Design review of a nanobody against a bacterial glutaredoxin

The target is a glutaredoxin from Pseudomonadota, one of a family of small thiol-disulfide redox proteins.

Target sequence: MAKITIYTTMFCPYCIRAKKLLKSKGQEFEEIDIGEHPRERAVMMEKAGGARTVPQIFIGDRHVGGCDDLYALERAGKLDPLLA

The binder is a nanobody (VHH), with this starting sequence: QVQLQESGGGLVQAGGSLRLSCAASGSISSIEKMDWDRQAPGKQRELVATISRGGITKYADSVKGRFTISRDNAKNTVYLQMNSLKPEDTAVYYCNAWLLEPGHLMDPYWGQGTQVTVSS

The predicted pose of the binder on its target:
């Protein structure tokens, strides 16, 4: 099963929403809070092609994007295959 | 765009107190939360305290009980009251603002930092 990483910060509604979808799929994930760990912001930006926003979601080596991108995969029926 | 102006840093003896201020101006309606970070020489930047738009706070363990973050919404200013200061609190303190935009949160705006030096 692919390893899931989500970059977040506290008080982020879209981060909560993205995590809810992953949890509804029974997925465990590593959460990296870039507010609490400011050094991790640069790591996130490099992996996300320069994006500075949260959430940023990775499934294995694939950069999914943010909350809207994750939900778009779900709506298209493409998220479950990535999680298998 | 948002501008942040930090003030209140300085030299203080151990056991003393300082109050940092971060005044926000410009397009401030999108600010969802504001943070105080600090960076000591040779150390990684670390979160000190955060406060949400609704006034919910969180603190690093190293400052709990000694530091208080607060917000004056009328002045669009966030404060960090630092009591019982220790030499380990010596650092440059940074204020930053996190903006809520459709689909995401981001912090494109930071203060220039204010030096806090705590002598023994």
């Amino acid at each position: 099963m692919a390893k899931i990483t989500i970059y977040t910060t506290m008080f982020c509604p879209y981060c909560i929403r993205a995590k809810k979808l992953l949890k509804s799929k029974g997925q465990e994930f590593e959460e990296i809070d870039i507010g609490e760990h400011p050094r991790e912001r640069a790591v996130m930006m490099e992996k996300a092609g320069g994006a500075r926003t949260v959430p940023q979601i990775f499934i294995g080596d694939r950069h999914v994007g943010g909350c809207d991108d994750l939900y778009a995969l779900e709506r298209a029926g493409k998220l479950d295959p990535l999680l298998a | 765009q948002v501008q942040l102006q930090e003030s209140g840093g300085g030299l203080v003896q151990a056991g003393g107190s300082l109050r940092l201020s971060c005044a926000a101006s410009g397009s401030i309606s999108s600010i969802e939360k504001m943070d105080w970070d600090r960076q000591a020489p040779g150390k990684q930047r670390e979160l000190v305290a955060t406060i949400s738009r609704g006034g919910i706070t969180k603190y690093a363990d190293s400052v709990k009980g000694r530091f208080t973050i607060s917000r004056d919404n009328a002045k669009n200013t966030v404060y960090l009251q630092m009591n019982s200061l220790k030499p380990e609190d010596t650092a440059v303190y940074y204020c930053n603002a996190w903006l809520l935009e459709p689909g995401h949160l981001m912090d494109p705006y930071w203060g220039q930092g204010t030096q806090v030096t705590v002598s023994s």

The site on the target takes in the stretch from Thr9 to Tyr14, a loop and helix from Ile34 to Met45, the loop from Arg52 to Pro55, and Gly66 to Asp68. Numbering is sequential along each chain and follows no antibody scheme. All structures and binding effects described here are computed predictions rather than measurements. Each mutant is compared with the parent sequence, the best design up to that point.

The Trp98Glu and Leu105Trp mutant is predicted to be a far worse binder than the parent sequence. In the binder's CDR3, Trp98 lies against target Thr9, Ile34 and Arg41, while Leu105 touches target Cys12 and forms a backbone hydrogen bond with Val54. The mutant cannot be placed reliably on the target. Either the lost aromatic ring at 98 or the added bulk at 105 could be responsible.

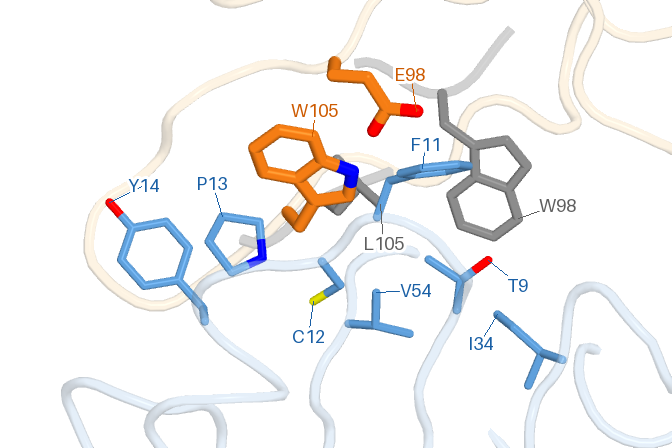
Trp98Glu and Leu105Trp, with old side chains in gray, new ones in orange, and target residues including Thr9, Cys12, Ile34 and Val54 in blue. The close-ups each come from a single predicted structure, whose polar contacts are dashed; a bond that most other predictions lack is treated as absent in the text.

In terms of predicted binding, Trp98Gln is a large step backward from the parent sequence. No convincing complex forms, so replacing the tryptophan is enough to do the damage. Glutamine is uncharged, which suggests that the problem is the loss of a broad ring against target Thr9 and Ile34.

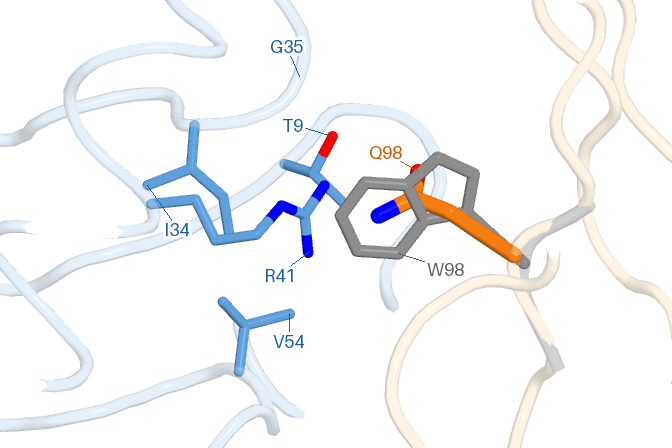
Trp98Gln laid onto the parent's pose, with target Thr9, Ile34, Arg41 and Val54.

The binder bearing Leu105His is predicted to outperform the parent sequence, and the mutation is carried forward. His105 gives up the leucine's contacts with target Cys12 and Val54 and rests against Thr53. Binder Met106 takes over those contacts, as though the loop had slipped along by one residue. Binder Trp98 also reaches target Val54, and His104 moves from target Thr53 to Tyr14, although Gly103 loses its backbone hydrogen bond to that tyrosine. The gain probably reflects this reseating of CDR3, with methionine filling the nonpolar spot beside the cysteine.

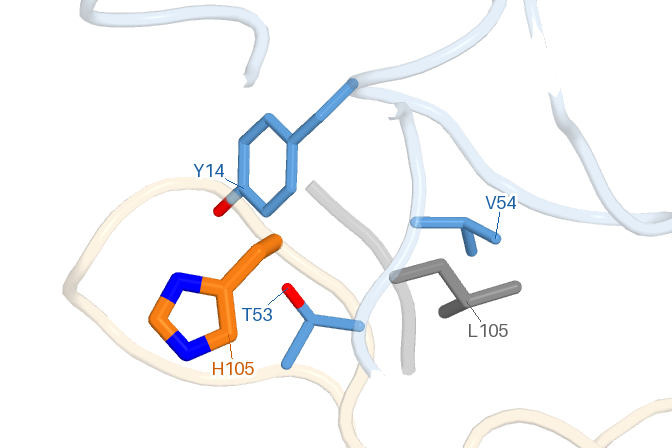
Leu105His, with the old binder laid onto the new pose beside target Tyr14, Thr53 and Val54.

The Asp35Glu mutant looks, in the model, like a far worse binder than the parent sequence. Asp35 in the binder's CDR1 has no consistent target contact, yet lengthening it by one carbon leaves no dependable binding mode. The contacts do not explain this.

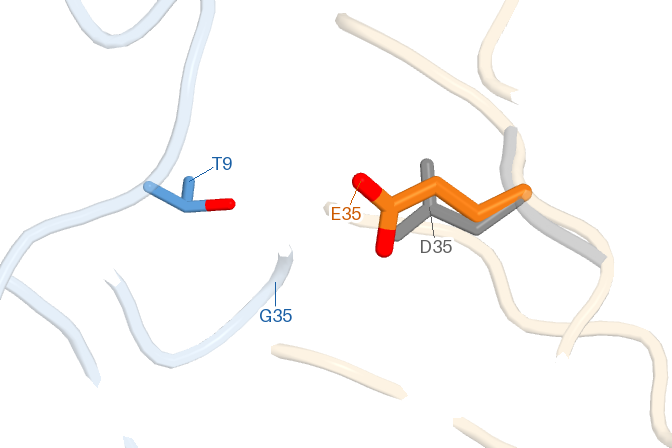
Asp35Glu laid onto the parent's pose, near target Thr9 and Gly35.

For computed binding, Glu32Asp is a large setback relative to the parent sequence. Both versions of this CDR1 residue only graze target Phe11. Elsewhere, binder Met106 loses target Thr9, and binder Tyr109 gains a hydrogen bond to Arg52. These small shifts do not readily account for so large a loss.

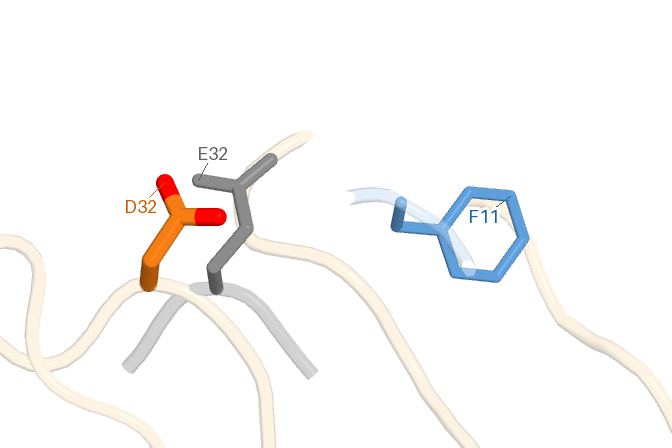
Glu32Asp beside target Phe11.

The binder bearing His105Pro is predicted to fall far short of the parent sequence. His105 sits against target Thr53, whereas the proline mutant has no well-defined placement. Proline restricts the backbone and may keep neighboring Met106 from pairing with target Val54.

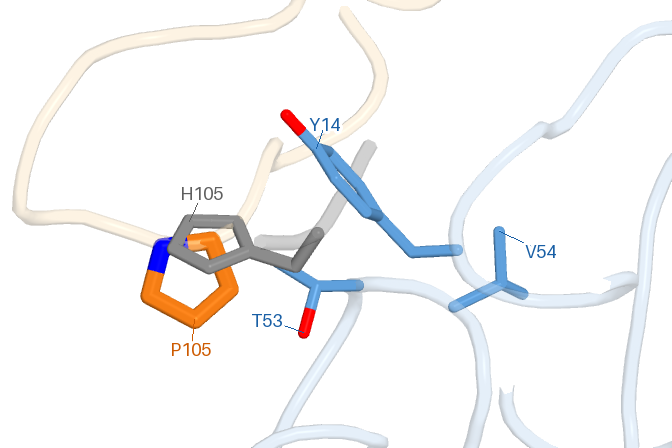
His105Pro laid onto the parent's pose, with target Tyr14, Thr53 and Val54.

The Ser52Ile and Ile56Val mutant is expected to be a worse binder than the parent sequence. Both CDR2 positions originally meet target Phe11. Ile52 still does, but the shorter Val56 hardly reaches the ring. Binder Lys33 also loses target Met10 and Phe11, and binder Thr50 loses Met10. The pair seems to loosen the fit around this hydrophobic patch, though neither mutation can be blamed alone.

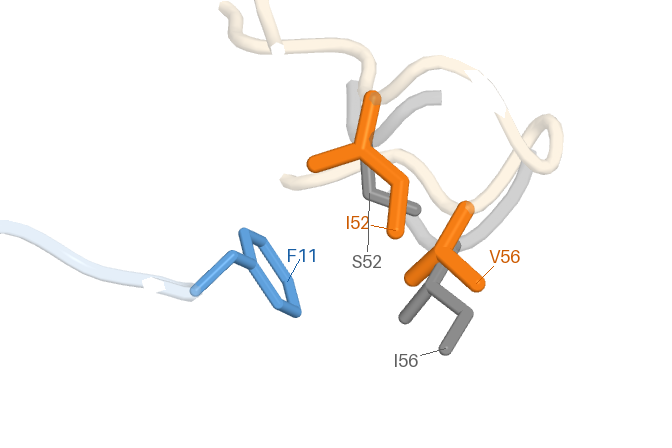
Ser52Ile and Ile56Val around target Phe11.

In terms of modelled binding, His104Phe with Met106Leu is a step backward from the parent sequence. In CDR3, Phe104 stays against target Tyr14 and Asp68 and adds Cys67, but cannot make the histidine's hydrogen bond to Asp68. Leu106 keeps target Cys12 and the backbone bond to Val54 but no longer reaches Thr9. Binder Pro108 also loses its backbone hydrogen bond to target Arg52. The effects of the two mutations cannot be separated.

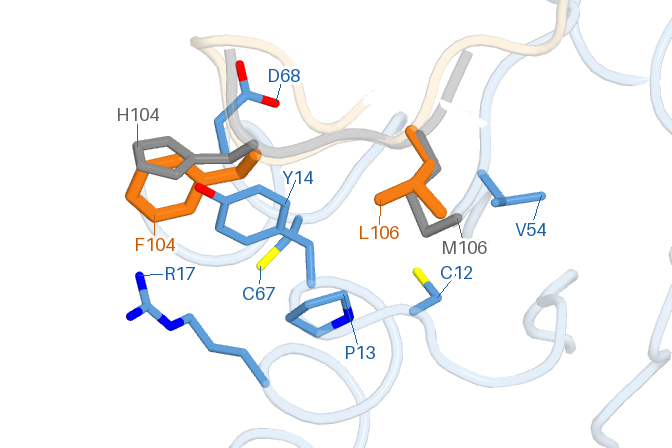
His104Phe and Met106Leu, with target residues including Cys12, Tyr14, Val54, Cys67 and Asp68.

The binder bearing Lys33Arg and Pro108Glu is predicted to underperform the parent sequence by a wide margin. Lys33 in CDR1 hydrogen bonds to target Thr9 and lies along Thr9, Met10 and Phe11. Arginine keeps that bond and adds one to the Met10 backbone, but loses the close fit against Thr9. In CDR3, Glu108 trades the proline's contacts with target Arg52 for a salt bridge to Arg41. Meanwhile binder Arg45, Leu47 and Met106 part from target Pro38, Glu36 and Thr9, respectively. The new polar bonds apparently do not make up for the disturbed packing.

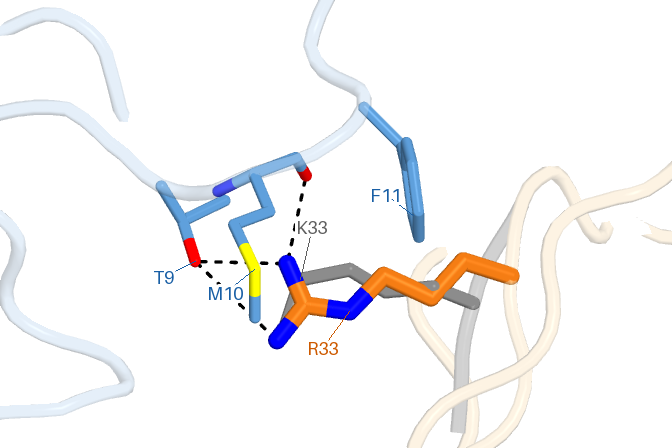
Lys33Arg beside target Thr9, Met10 and Phe11.

The Lys33Tyr and His105Leu mutant is computed to be a far worse binder than the parent sequence. No reliable complex emerges. Because Leu105 restores the starting residue, this mutant differs from the starting design only by Tyr33, which points to the tyrosine as the reason it cannot be placed. A rigid ring probably fits poorly where the slender lysine runs along target Thr9, Met10 and Phe11.

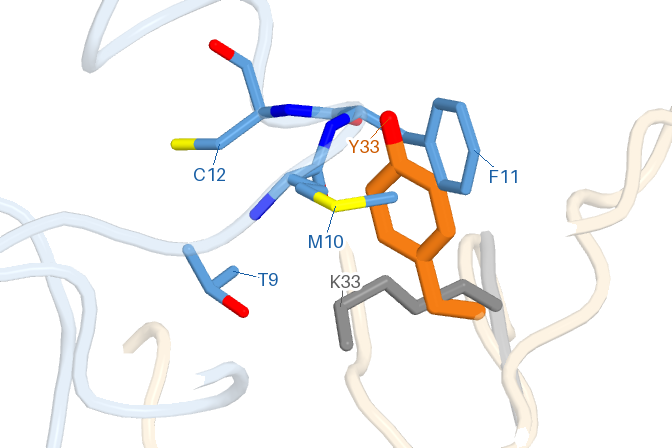
Lys33Tyr laid onto the parent's pose, with target Thr9, Met10, Phe11 and Cys12.

For predicted binding, Met106Ser is a major loss relative to the parent sequence. Binder Met106 nestles against target Thr9 and Cys12 and pairs its backbone with Val54, while the mutant finds no clear orientation. Serine could in principle make the same backbone bond, so the nonpolar side chain is probably what holds this part of CDR3 in place.

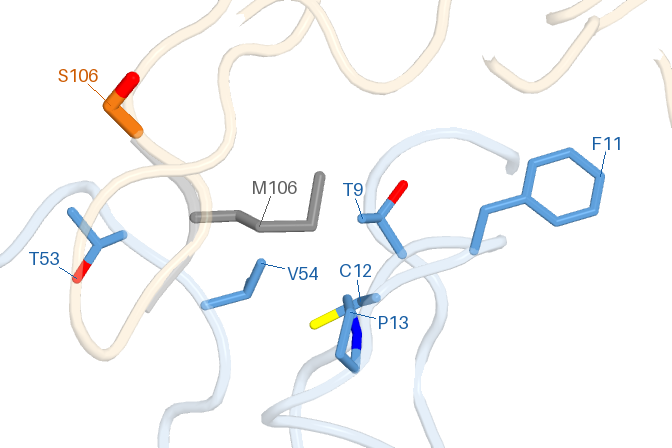
Met106Ser, with target residues including Thr9, Cys12 and Val54.

The binder bearing Ile51Tyr is predicted to do far worse than the parent sequence. Ile51 in CDR2 only brushes target Phe11, yet the mutant cannot be positioned with confidence. This position usually faces the nanobody core, so tyrosine may distort CDR2, but the contacts themselves offer no explanation.

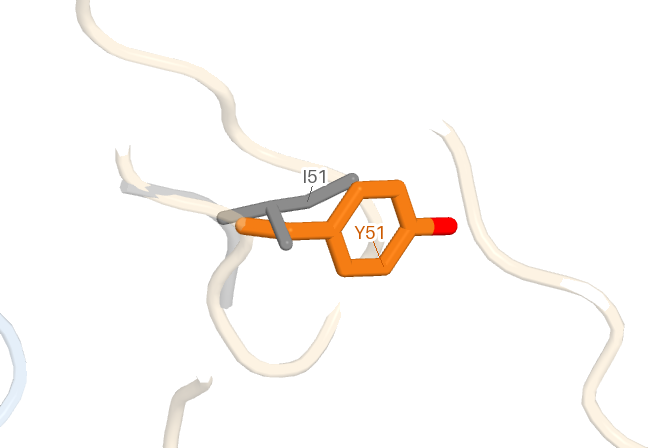
Ile51Tyr laid onto the parent's pose, with no target residue close enough to draw.

The Ser52Val and Lys58Arg mutant looks, by prediction, like a far worse binder than the parent sequence. In the parent's CDR2, Ser52 meets target Phe11, and Lys58 lies on Met10 and forms a salt bridge with Glu36. The mutant yields no trustworthy complex despite keeping the charge. Both mutants with a branched residue at 52 lose ground, hinting at crowding near Phe11, but each carries a second mutation.

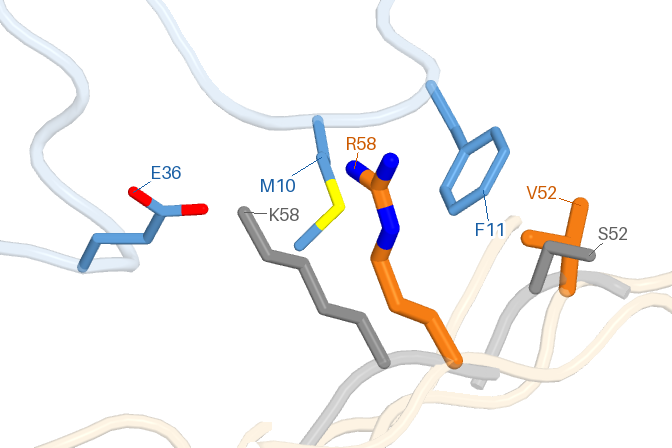
Ser52Val and Lys58Arg, with target Met10, Phe11 and Glu36.

In terms of predicted binding, His104Gly with Tyr109Val is an improvement over the parent sequence, and both mutations are carried forward. Gly104 gives up the hydrogen bond to target Asp68 and only skims the surface around Tyr14. Val109 loses the tyrosine's faint contact with target Arg52, and binder Met106 leaves Thr9. The gains lie nearby, where the backbone of binder Glu101 bonds to target Tyr14 and framework Trp110 settles against Arg52. The smaller side chains may let CDR3 seat more favorably, although neither mutation can take the credit alone.

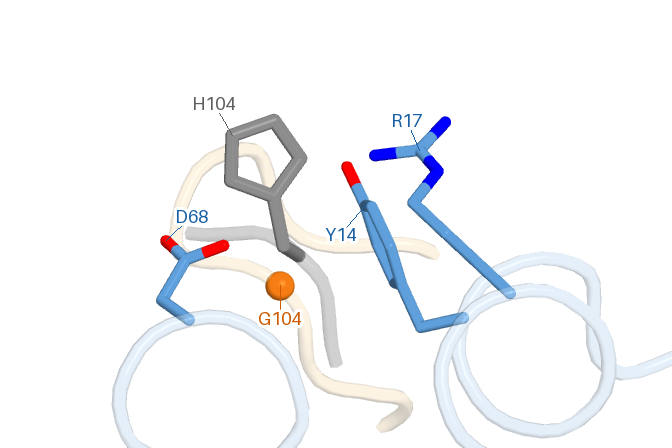
His104Gly, with target Tyr14, Arg17 and Asp68.

The binder bearing Glu101Met is predicted to perform about like the parent sequence, and the mutation is not kept. The backbone hydrogen bond from this CDR3 residue to target Tyr14 fades to a glancing contact. Neither that bond nor the negative charge appears essential.

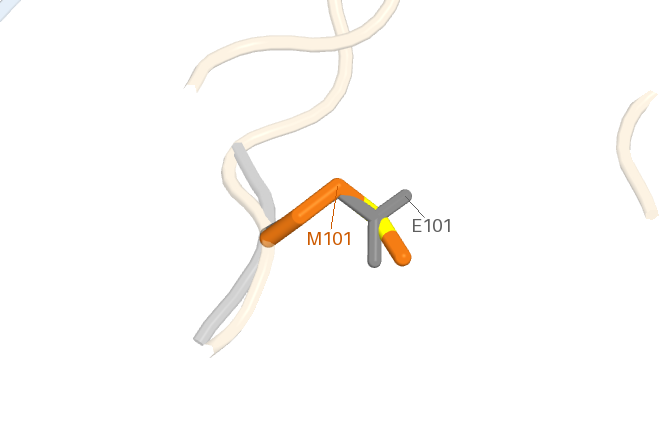
Glu101Met, with no target residue close enough to draw.

The Gly54Arg and Glu101Met mutant looks, in the model, like neither a better nor a worse binder than the parent sequence, which is retained. Position 54 in the binder's CDR2 makes no lasting target contact as either residue. Met101 again loses the bond to target Tyr14, while binder Glu32 picks up target Pro13. Set beside Glu101Met alone, the arginine adds no evident benefit.

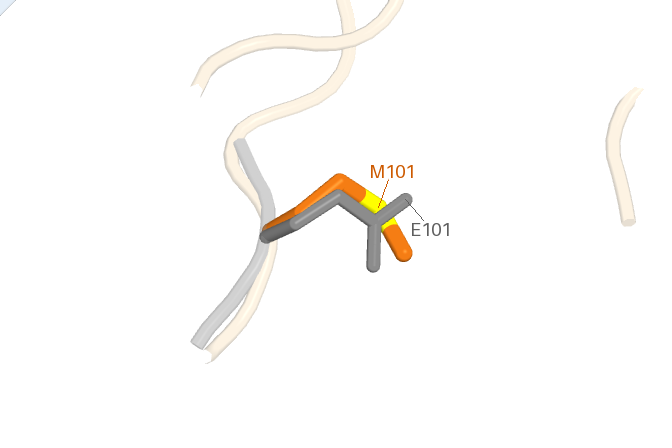
Glu101Met in the double mutant, with no target residue near enough to be shown.

The best design carries His104Gly, Leu105His and Tyr109Val. It is predicted to bind far better than the starting design, and its interface is modelled with moderate confidence.

Final sequence: QVQLQESGGGLVQAGGSLRLSCAASGSISSIEKMDWDRQAPGKQRELVATISRGGITKYADSVKGRFTISRDNAKNTVYLQMNSLKPEDTAVYYCNAWLLEPGGHMDPVWGQGTQVTVSS

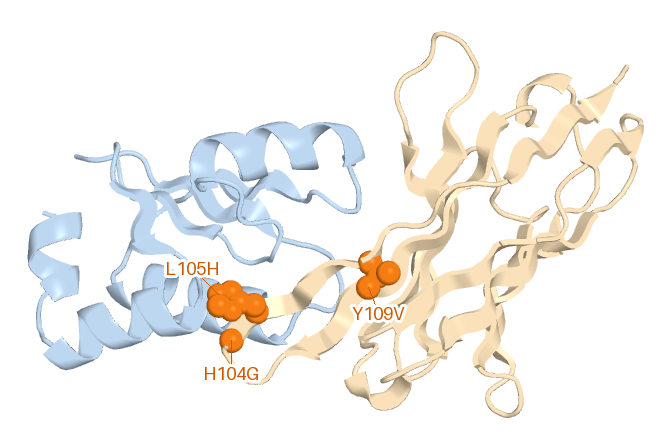
The whole final complex, with the target in pale blue, the binder in pale orange, and side chains that differ from the start as orange spheres.

The predictions favor a CDR3 with a large aromatic residue, Trp98, against target Thr9, Ile34 and Val54, and a long nonpolar one, Met106, against Cys12 with its backbone paired to Val54. They favor histidine at 105 beside target Thr53, along with the combination of glycine at 104 and valine at 109. Around target Met10 and Phe11, they favor keeping the binder's flexible Lys33 and Lys58, small Thr50 and Ser52, and hydrophobic Ile56. The framework extends the modelled interface, with Gln44 on target Arg39, Arg45 on Pro38, and Trp110 on Arg41, Met45 and Arg52, though these positions are untested.

On the binder, the predictions argue against polar replacements at 98 or 106, proline at 105, and tyrosine at 33 or 51, and more tentatively against branched residues at 52. Even swapping one acid for the other at 32 or 35 is costly, while the mutations tried at 54 and 101 are tolerated without predicted gain.